The surface covered by the binder was largely a stretch of β-sheet on holo-[acyl-carrier-protein] synthase from Vibrio cholerae serotype O1, where nonpolar side chains lay among hydroxyl groups and a few charges. The binder was a 66-residue minibinder. All structures and changes in binding described here were computed, not measured.

Target sequence: MIVGLGTDIAEIERVEKALARSGENFARRILTDSELEQFHASKQQGRFLAKRFAAKEAASKALGTGIAQGVTFHDFTISHDKLGKPLLILSGQAAELASQLQVENIHLSISDERHYAMATVILERR

Starting binder sequence: GERLVEVTYPDGRVERMTPAEARELIRAYVEEARRRGFNALDDKKLEDMSPKMLRILAQRLALALS

A model of the two together, with the target as the first chain:
Amino acid sequence: MIVGLGTDIAEIERVEKALARSGENFARRILTDSELEQFHASKQQGRFLAKRFAAKEAASKALGTGIAQGVTFHDFTISHDKLGKPLLILSGQAAELASQLQVENIHLSISDERHYAMATVILERR
Amino acid sequence: GERLVEVTYPDGRVERMTPAEARELIRAYVEEARRRGFNALDDKKLEDMSPKMLRILAQRLALALS
């Protein structure tokens, strides 16, 4: 049973401009410490950040709040399983809301193209 | 040239459509999602999506709402 659904699209150029203006401080507002390490190793930092931004915005929409009501970007960590599949890990208020919704499975899709990054999050319970 | 969008549905049907038709399909899914209480997407962002993104989004919404 689907209990949450969210999608978001982020302009890579707009993220690149924000990164140029605010530097690493902008990245830290969005990324957890582990993600920030990956960001520094990335050859396409703006695109990396745009994908994580879209994914976390989509996740917050799926929870029903957006980045609000105690839900922050740091409540979400994108990692990968052994096969390279992206995983969405929840903490803090986001994890609390997911527990209240009885979420058992989280489906994350991330894709990008020249100008945009898009993410879709589906929250599922039994 | 405008590429067709090829959507594979959860039941295995495949449909080829124009980008405009794909946007209308997605709008219908977004409205169904809204009826179920989900504010899944801002409709204005659809006009800038590539055929690849339209395909991916349509397939994800079809699966979620099937």
């Amino acid at each position: 049973m689907i209990v949450g659904l969210g999608t978001d699209i982020a302009e890579i150029e707009r993220v690149e401009k924000a990164l140029a203006r605010s530097g690493e401080n902008f990245a830290r507002r969005i990324l957890t410490d582990s993600e920030l390490e990956q960001f520094h190793a990335s050859k396409q930092q703006g695109r990396f950040l745009a994908k994580r931004f879209a994914a976390k915005e989509a996740a917050s929409k799926a929870l029903g709040t957006g980045i609000a009501q105690g839900v922050t970007f740091h409540d979400f960590t994108i990692s990968h399983d052994k096969l390279g599949k992206p995983l969405l890990i929840l903490s803090g208020q986001a994890a609390e809301l997911a527990s209240q919704l009885q979420v058992e499975n989280i489906h994350l899709s991330i894709s990008d193209e020249r100008h945009y990054a898009m993410a879709t999050v589906i929250l599922e319970r039994r | 040239g405008e590429r067709l969008v090829e959507v594979t549905y959860p039941d295995g049907r495949v449909e080829r459509m124009t980008p405009a038709e794909a946007r209308e399909l997605i709008r219908a899914y977004v409205e169904e999602a809204r009826r179920r209480g989900f504010n899944a997407l801002d409709d204005k962002k659809l006009e800038d999506m590539s055929p690849k993104m339209l395909r991916i989004l349509a397939q994800r919404l079809a699966l979620a709402l099937s």

A binder loop, from Phe38 to Ser50, ran along the target's N-terminal strand, from Ile2 to Ile9, and reached its Glu113 and Tyr116. The binder's second helix lay across target residues including Leu5, Met118 and Ile122. Each variant was built from and compared with the reference, the best design up to that point, initially the starting sequence.

## Variant 1: F38W

The F38W interface was predicted to be worse than that of the reference. Like phenylalanine, tryptophan in this loop position packed against target residues Ile2 to Leu5, and it added a hydrogen bond to the Val3 backbone. However, binder Ala64 lost touch with target Ile122, suggesting that the larger ring disturbed the fit nearby.

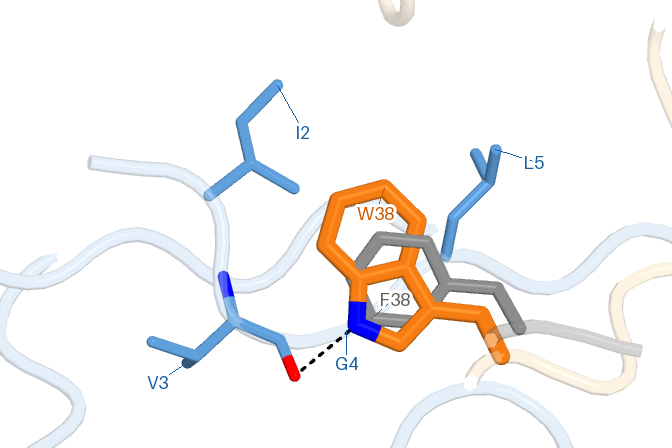
F38W beside target Ile2, Val3, Gly4 and Leu5, with the old side chain gray, the new one orange and target residues blue. In every panel, a dashed line is a polar contact in that particular model; some don't hold up in repeat predictions, and the text doesn't count them.

## Variant 2: L61I

With L61I, the complex was expected to form far less readily. This second-helix position still touched target Leu5, but binder Met53 lost target Asp112 and binder Arg60 lost target Ser109. Isoleucine branches next to the backbone and may have shifted the helix.

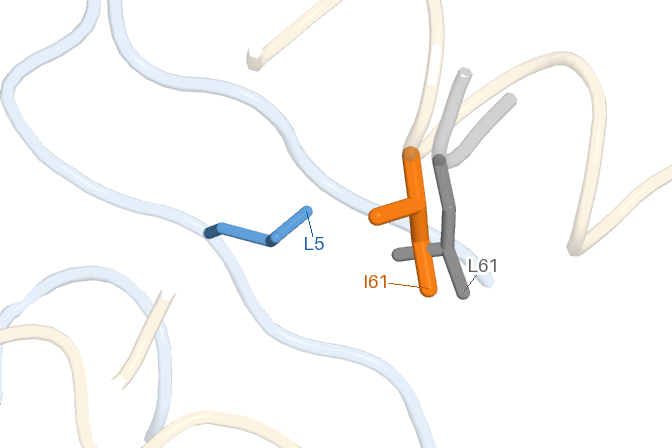
L61I beside target Leu5.

## Variant 3: K52R+A64Y

Set against the reference, K52R+A64Y showed inferior predicted binding. Arginine preserved the lysine's hydrogen bond to the backbone of target Asp112. Near the end of the same helix, tyrosine kept the alanine's contact with target Ile122 but exchanged Leu5 for Ile2. The two effects could not be separated.

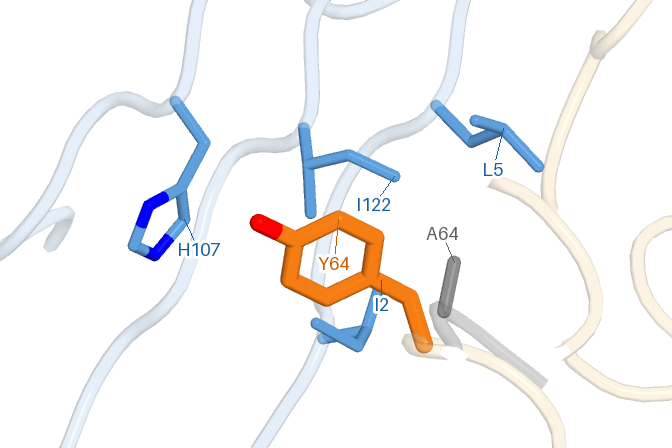
A64Y among target Ile2, Leu5, His107 and Ile122.

## Variant 4: M53I

For M53I, computed binding strength fell sharply. Methionine had reached from the second helix to target Asp112, Glu113, Tyr116, Ala117 and Met118, whereas isoleucine touched only Glu113 and Met118. Its branching close to the backbone may have suited the site poorly.

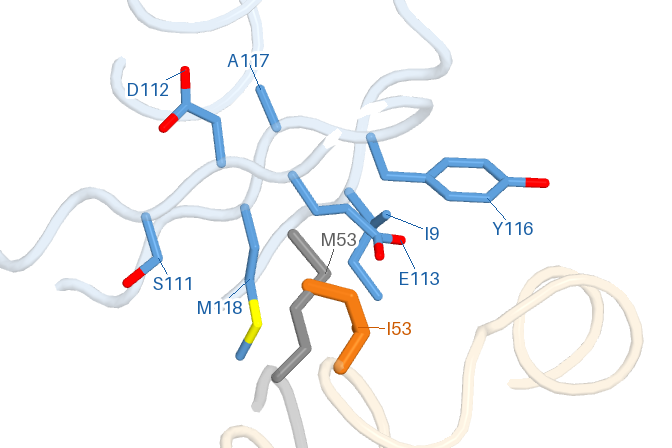
M53I near target Asp112, Glu113, Tyr116, Ala117 and Met118.

## Variant 5: F38L+L61N

The F38L+L61N interface was predicted to be much worse, and no reliable bound arrangement emerged. Both original binder residues had packed on target Leu5. Removing an aromatic ring and introducing a polar amide plausibly eroded this nonpolar patch, although neither mutation could be blamed individually.

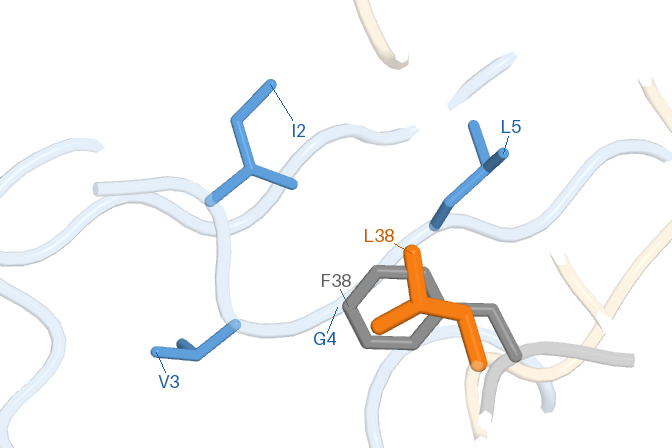
F38L with target Ile2, Val3, Gly4 and Leu5.

## Variant 6: M49Y

With M49Y, the complex was expected to form about as readily as before. Tyrosine in this loop position retained the methionine's packing on target Ile9 and Met118, while binder Arg60 lost target Ser109. The site apparently accommodated a ring without benefiting from it, and methionine was kept.

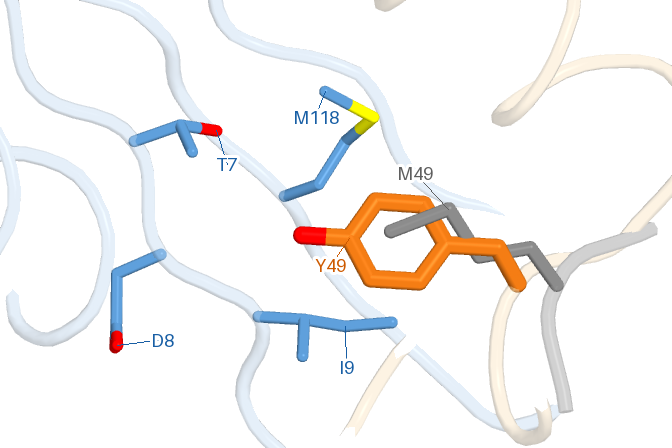
M49Y near target Thr7, Asp8, Ile9 and Met118.

## Variant 7: M53D

Predicted binding of M53D was far inferior to that of the reference, and the binder could not be placed with confidence. Aspartate put a short, negative side chain where methionine had packed on target Met118, close to the acidic Asp112 and Glu113. Lost nonpolar packing and charge repulsion probably both contributed.

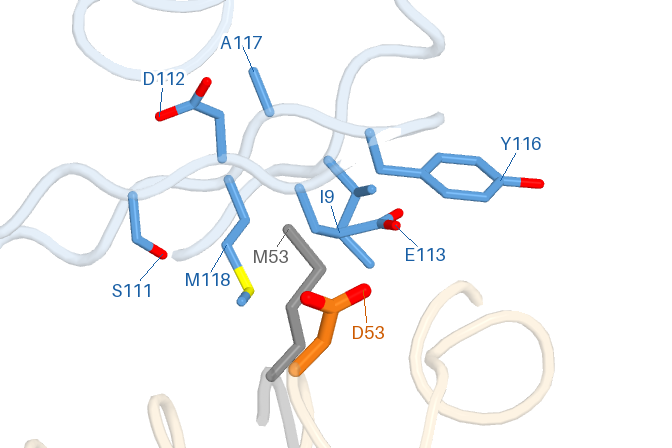
M53D near target Asp112, Glu113, Tyr116 and Met118.

## Variant 8: A64F

For A64F, modelled binding weakened. Phenylalanine touched target Ile2, His107 and Ile122 but, like tyrosine earlier, gave up the alanine's contact with Leu5. A small side chain seemed to let this end of the helix settle better against the sheet.

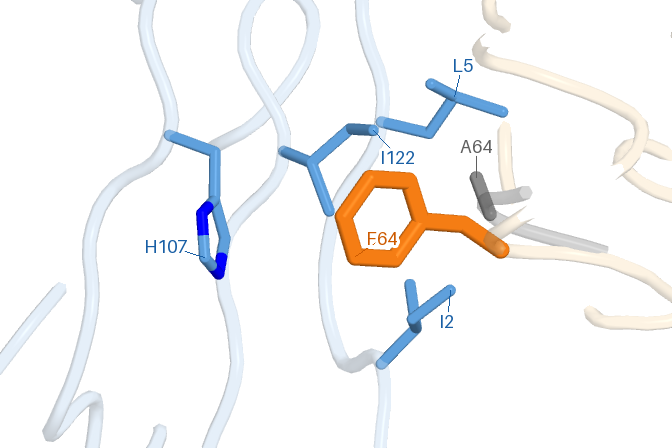
A64F among target Ile2, Leu5, His107 and Ile122.

## Variant 9: L41H+K45F

The L41H+K45F interface was predicted to be poorer than that of the reference. In the binder loop, leucine had packed on target Thr7, whereas histidine only grazed Thr7 and Lys61. Phenylalanine still touched target Ile9 and removed a positive charge near Lys61, but forfeited the lysine's salt bridge to Asp8 and hydrogen bond to the Ile9 backbone. Binder Met53 also lost target Asp112. Either mutation could have been responsible.

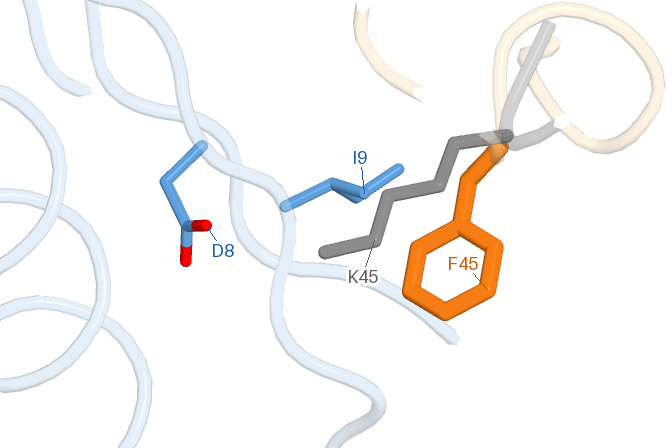
K45F beside target Asp8 and Ile9.

## Variant 10: M53L

With M53L, the complex was expected to form more readily, and this variant became the reference. Leucine packed only on target Glu113 and Met118, just as isoleucine had, so the contacts did not explain their opposite outcomes. Leucine branches farther from the backbone and favors helices more strongly, which may have allowed a better fit.

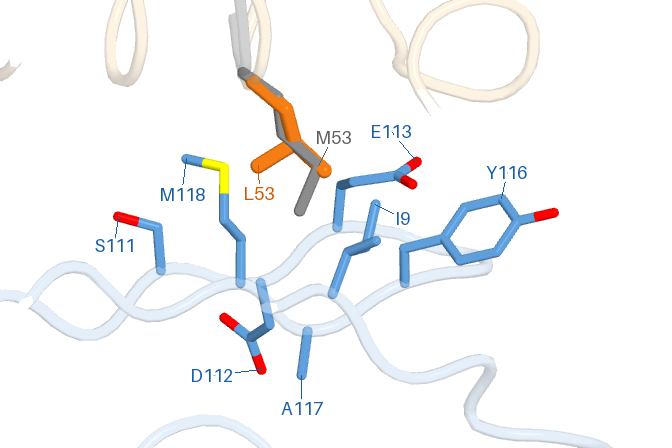
M53L near target Asp112, Glu113, Tyr116 and Met118.

## Variant 11: A40G+L57Y

A40G+L57Y showed predicted binding superior to that of the reference, and both mutations were carried forward. Glycine gave up the alanine's packing on target Leu5 but kept the loop's backbone hydrogen bond with Thr7. On the second helix, tyrosine retained the leucine's packing on target Thr7 and Met118 and added a hydrogen bond to Thr7, whose methyl and hydroxyl groups suit such a partner.

Neighboring contacts also shifted. Binder Leu41 gained target Leu5 as binder Leu61 and Leu65 lost it, and binder Met49 lost target Met118. The backbone of binder Asp42 bonded to target Thr7, although its charge now lay near target Asp8. The improvement could be credited only to the pair.

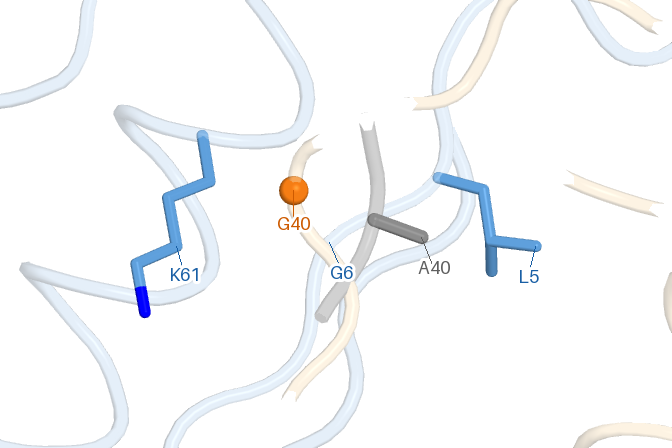
A40G near target Leu5, Gly6 and Lys61.

## Variant 12: D48R

For D48R, computed binding strength dropped steeply. Arginine still packed on target Tyr116 but lacked the aspartate's hydrogen bond to it. Along the same loop, binder Gly40 and Asp42 lost their backbone bonds to target Thr7, and binder Leu41 left target Leu5. A salt bridge from binder Lys45 to target Asp8 reappeared, with Lys45 again near target Lys61, but did not compensate. Asp48 may therefore have helped to position the whole loop.

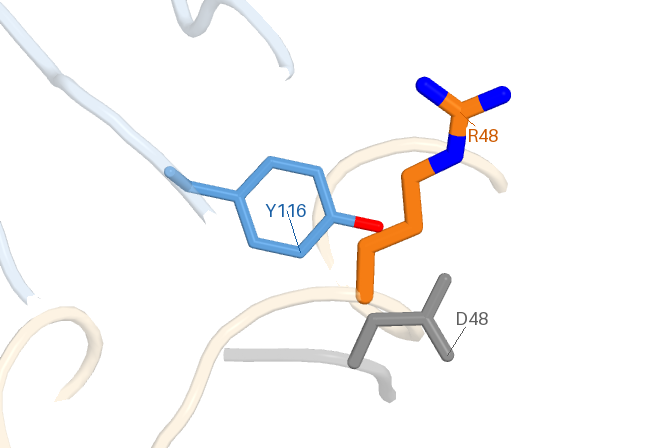
D48R beside target Tyr116.

## Variant 13: F38Q+D42F

The F38Q+D42F interface was predicted to be far worse, with no dependable binding geometry. Glutamine replaced the ring covering target Ile2 to Leu5 with a polar group, while phenylalanine replaced a loop residue that had packed on target Ile9 and bonded to Thr7 through its backbone. Any relief of repulsion from target Asp8 was apparently outweighed, though the contribution of each mutation remained unknown.

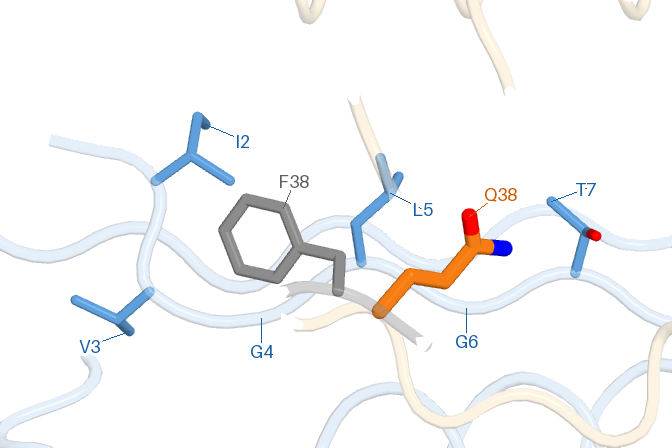
F38Q, with the variant laid onto the earlier design's pose, beside target residues Ile2 to Thr7.

## Variant 14: I56V

With I56V, the complex was expected to form about as readily as with the reference. Although one carbon smaller, valine preserved this helix position's packing on target Ser111 and Met118. Binder Arg60 lost its hydrogen bond to target Ser109, while binder Asp42 no longer lay close to target Asp8, changes that may have offset each other. Isoleucine was retained.

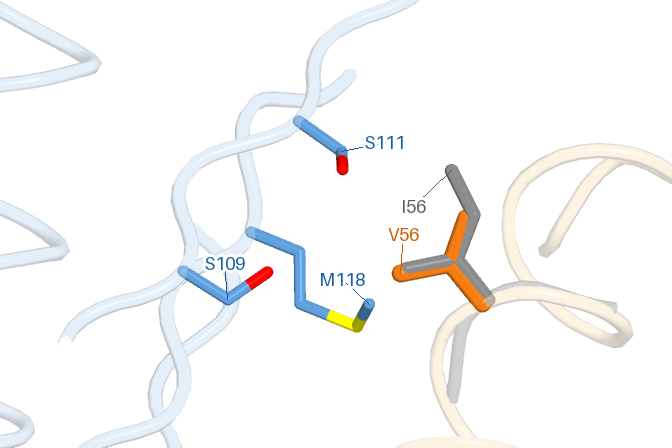
I56V near target Ser109, Ser111 and Met118.

## Variant 15: F38W+R60I

Compared with the reference, F38W+R60I was inferior in predicted binding. Tryptophan again covered target Ile2 to Leu5. On the helix, isoleucine kept the arginine's contact with target Thr120 but neither packed on nor bonded to Ser109. Binder Asp42 and Tyr57 lost their hydrogen bonds to target Thr7, and Asp42 moved away from target Asp8. Because F38W alone had already been unfavorable, the cost of R60I was uncertain.

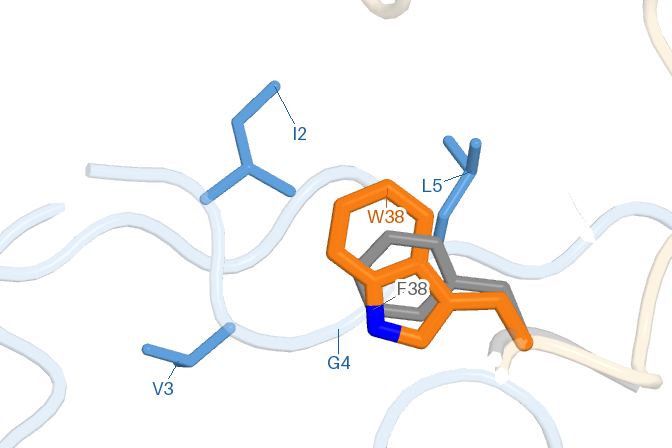
F38W beside target Ile2, Val3, Gly4 and Leu5.

## Variant 16: A33E+L53V

For A33E+L53V, modelled binding weakened greatly, and no credible placement was obtained. Glutamate introduced a charge into the first helix, where alanine had only brushed target Leu5. Valine shortened a side chain that, in this reference, packed on target Ser111, Glu113, Tyr116 and Met118. The result resembled that for isoleucine, which also branches beside the backbone, but the glutamate could have contributed too.

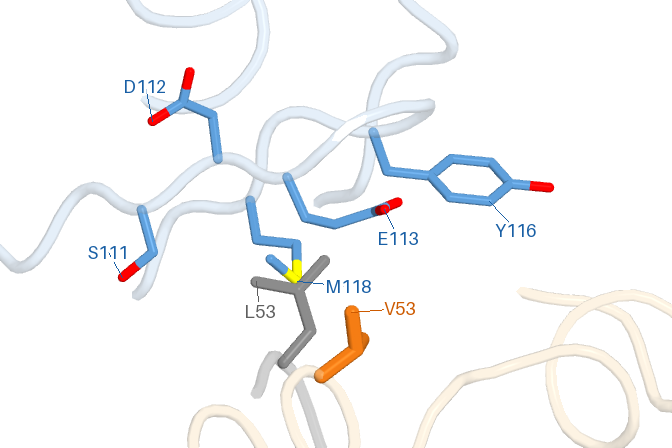
L53V near target Ser111, Asp112, Glu113, Tyr116 and Met118.

## Variant 17: D48L+Y57K

The D48L+Y57K interface was predicted to be much poorer than that of the reference. Leucine touched target Tyr116 but could not replace the aspartate's hydrogen bond. Lysine kept a hydrogen bond to target Thr7 and contact with Met118, but lost the ring's packing on Thr7. Binder Asp42 and Lys45 also left target Ile9, and binder Leu53 left target Ser111. The two mutations together appeared to loosen both loop and helix.

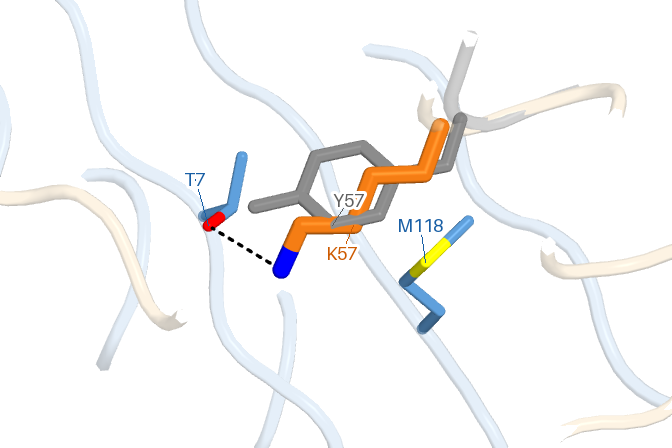
Y57K beside target Thr7 and Met118.

## Variant 18: M49L

With M49L, the complex was expected to form more readily, and the mutation was kept. In this reference methionine touched only target Ile9, whereas leucine packed on both Ile9 and Tyr116. Binder Asp42 also gained packing on target Asp8, and binder Leu53 on target Asp112. The compact, branched side chain may have seated the loop more snugly between the two strands.

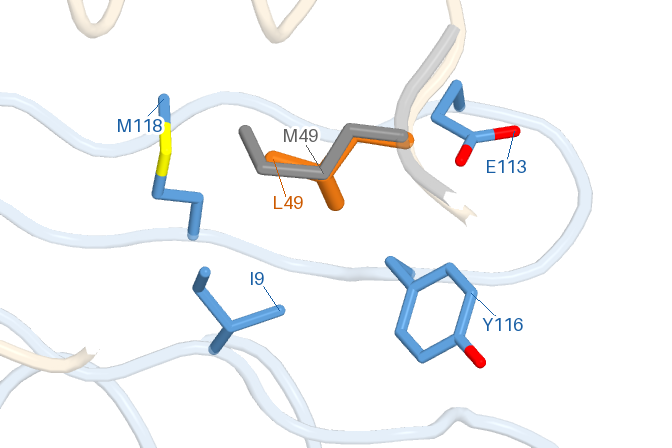
M49L among target Ile9, Glu113, Tyr116 and Met118.

## What the target favored

The best design overall carried A40G+M49L+M53L+L57Y. Its interface was modelled with confidence, and its predicted binding was far better than that of the starting design.

Final binder sequence: GERLVEVTYPDGRVERMTPAEARELIRAYVEEARRRGFNGLDDKKLEDLSPKLLRIYAQRLALALS

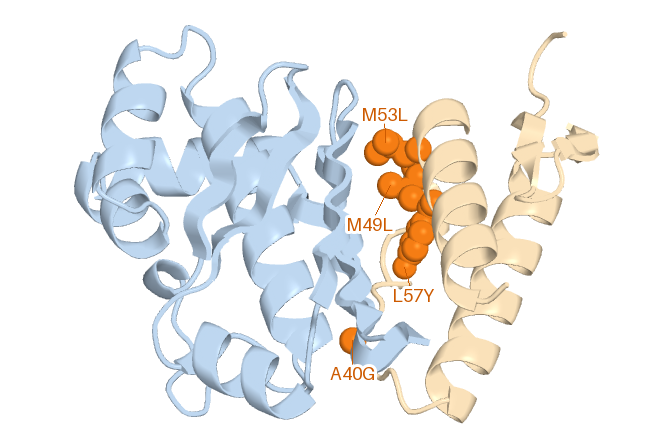
The final complex, with the target pale blue, the binder pale orange and side chains differing from the start as orange spheres.

The predictions favored a binder loop held along the target's N-terminal strand by Phe38 packing on Ile2 to Leu5, and by backbone hydrogen bonds from Gly40 and Asp42 to Thr7. They also favored aspartate at binder position 48, bonded to target Tyr116, and leucine at 49, touching target Ile9 and Tyr116. The starting salt bridge to target Asp8 was absent from the final model.

On the second helix, they favored leucine at 53, isoleucine or valine at 56 and, in combination with Gly40, tyrosine at 57. All three positions packed on target Met118, with the tyrosine also bonding to Thr7. Binder Lys52 and Arg60 supplied hydrogen bonds to the target's Asp112 backbone and Ser109, although neither was tested alone.

The predictions argued against tryptophan at binder position 38, arginine at 48, isoleucine at 53 or 61, aspartate at 53 and an aromatic ring in place of Ala64. Overall, they favored closely fitting nonpolar side chains, supported by hydrogen bonds to target Thr7 and Tyr116, over added bulk or charge.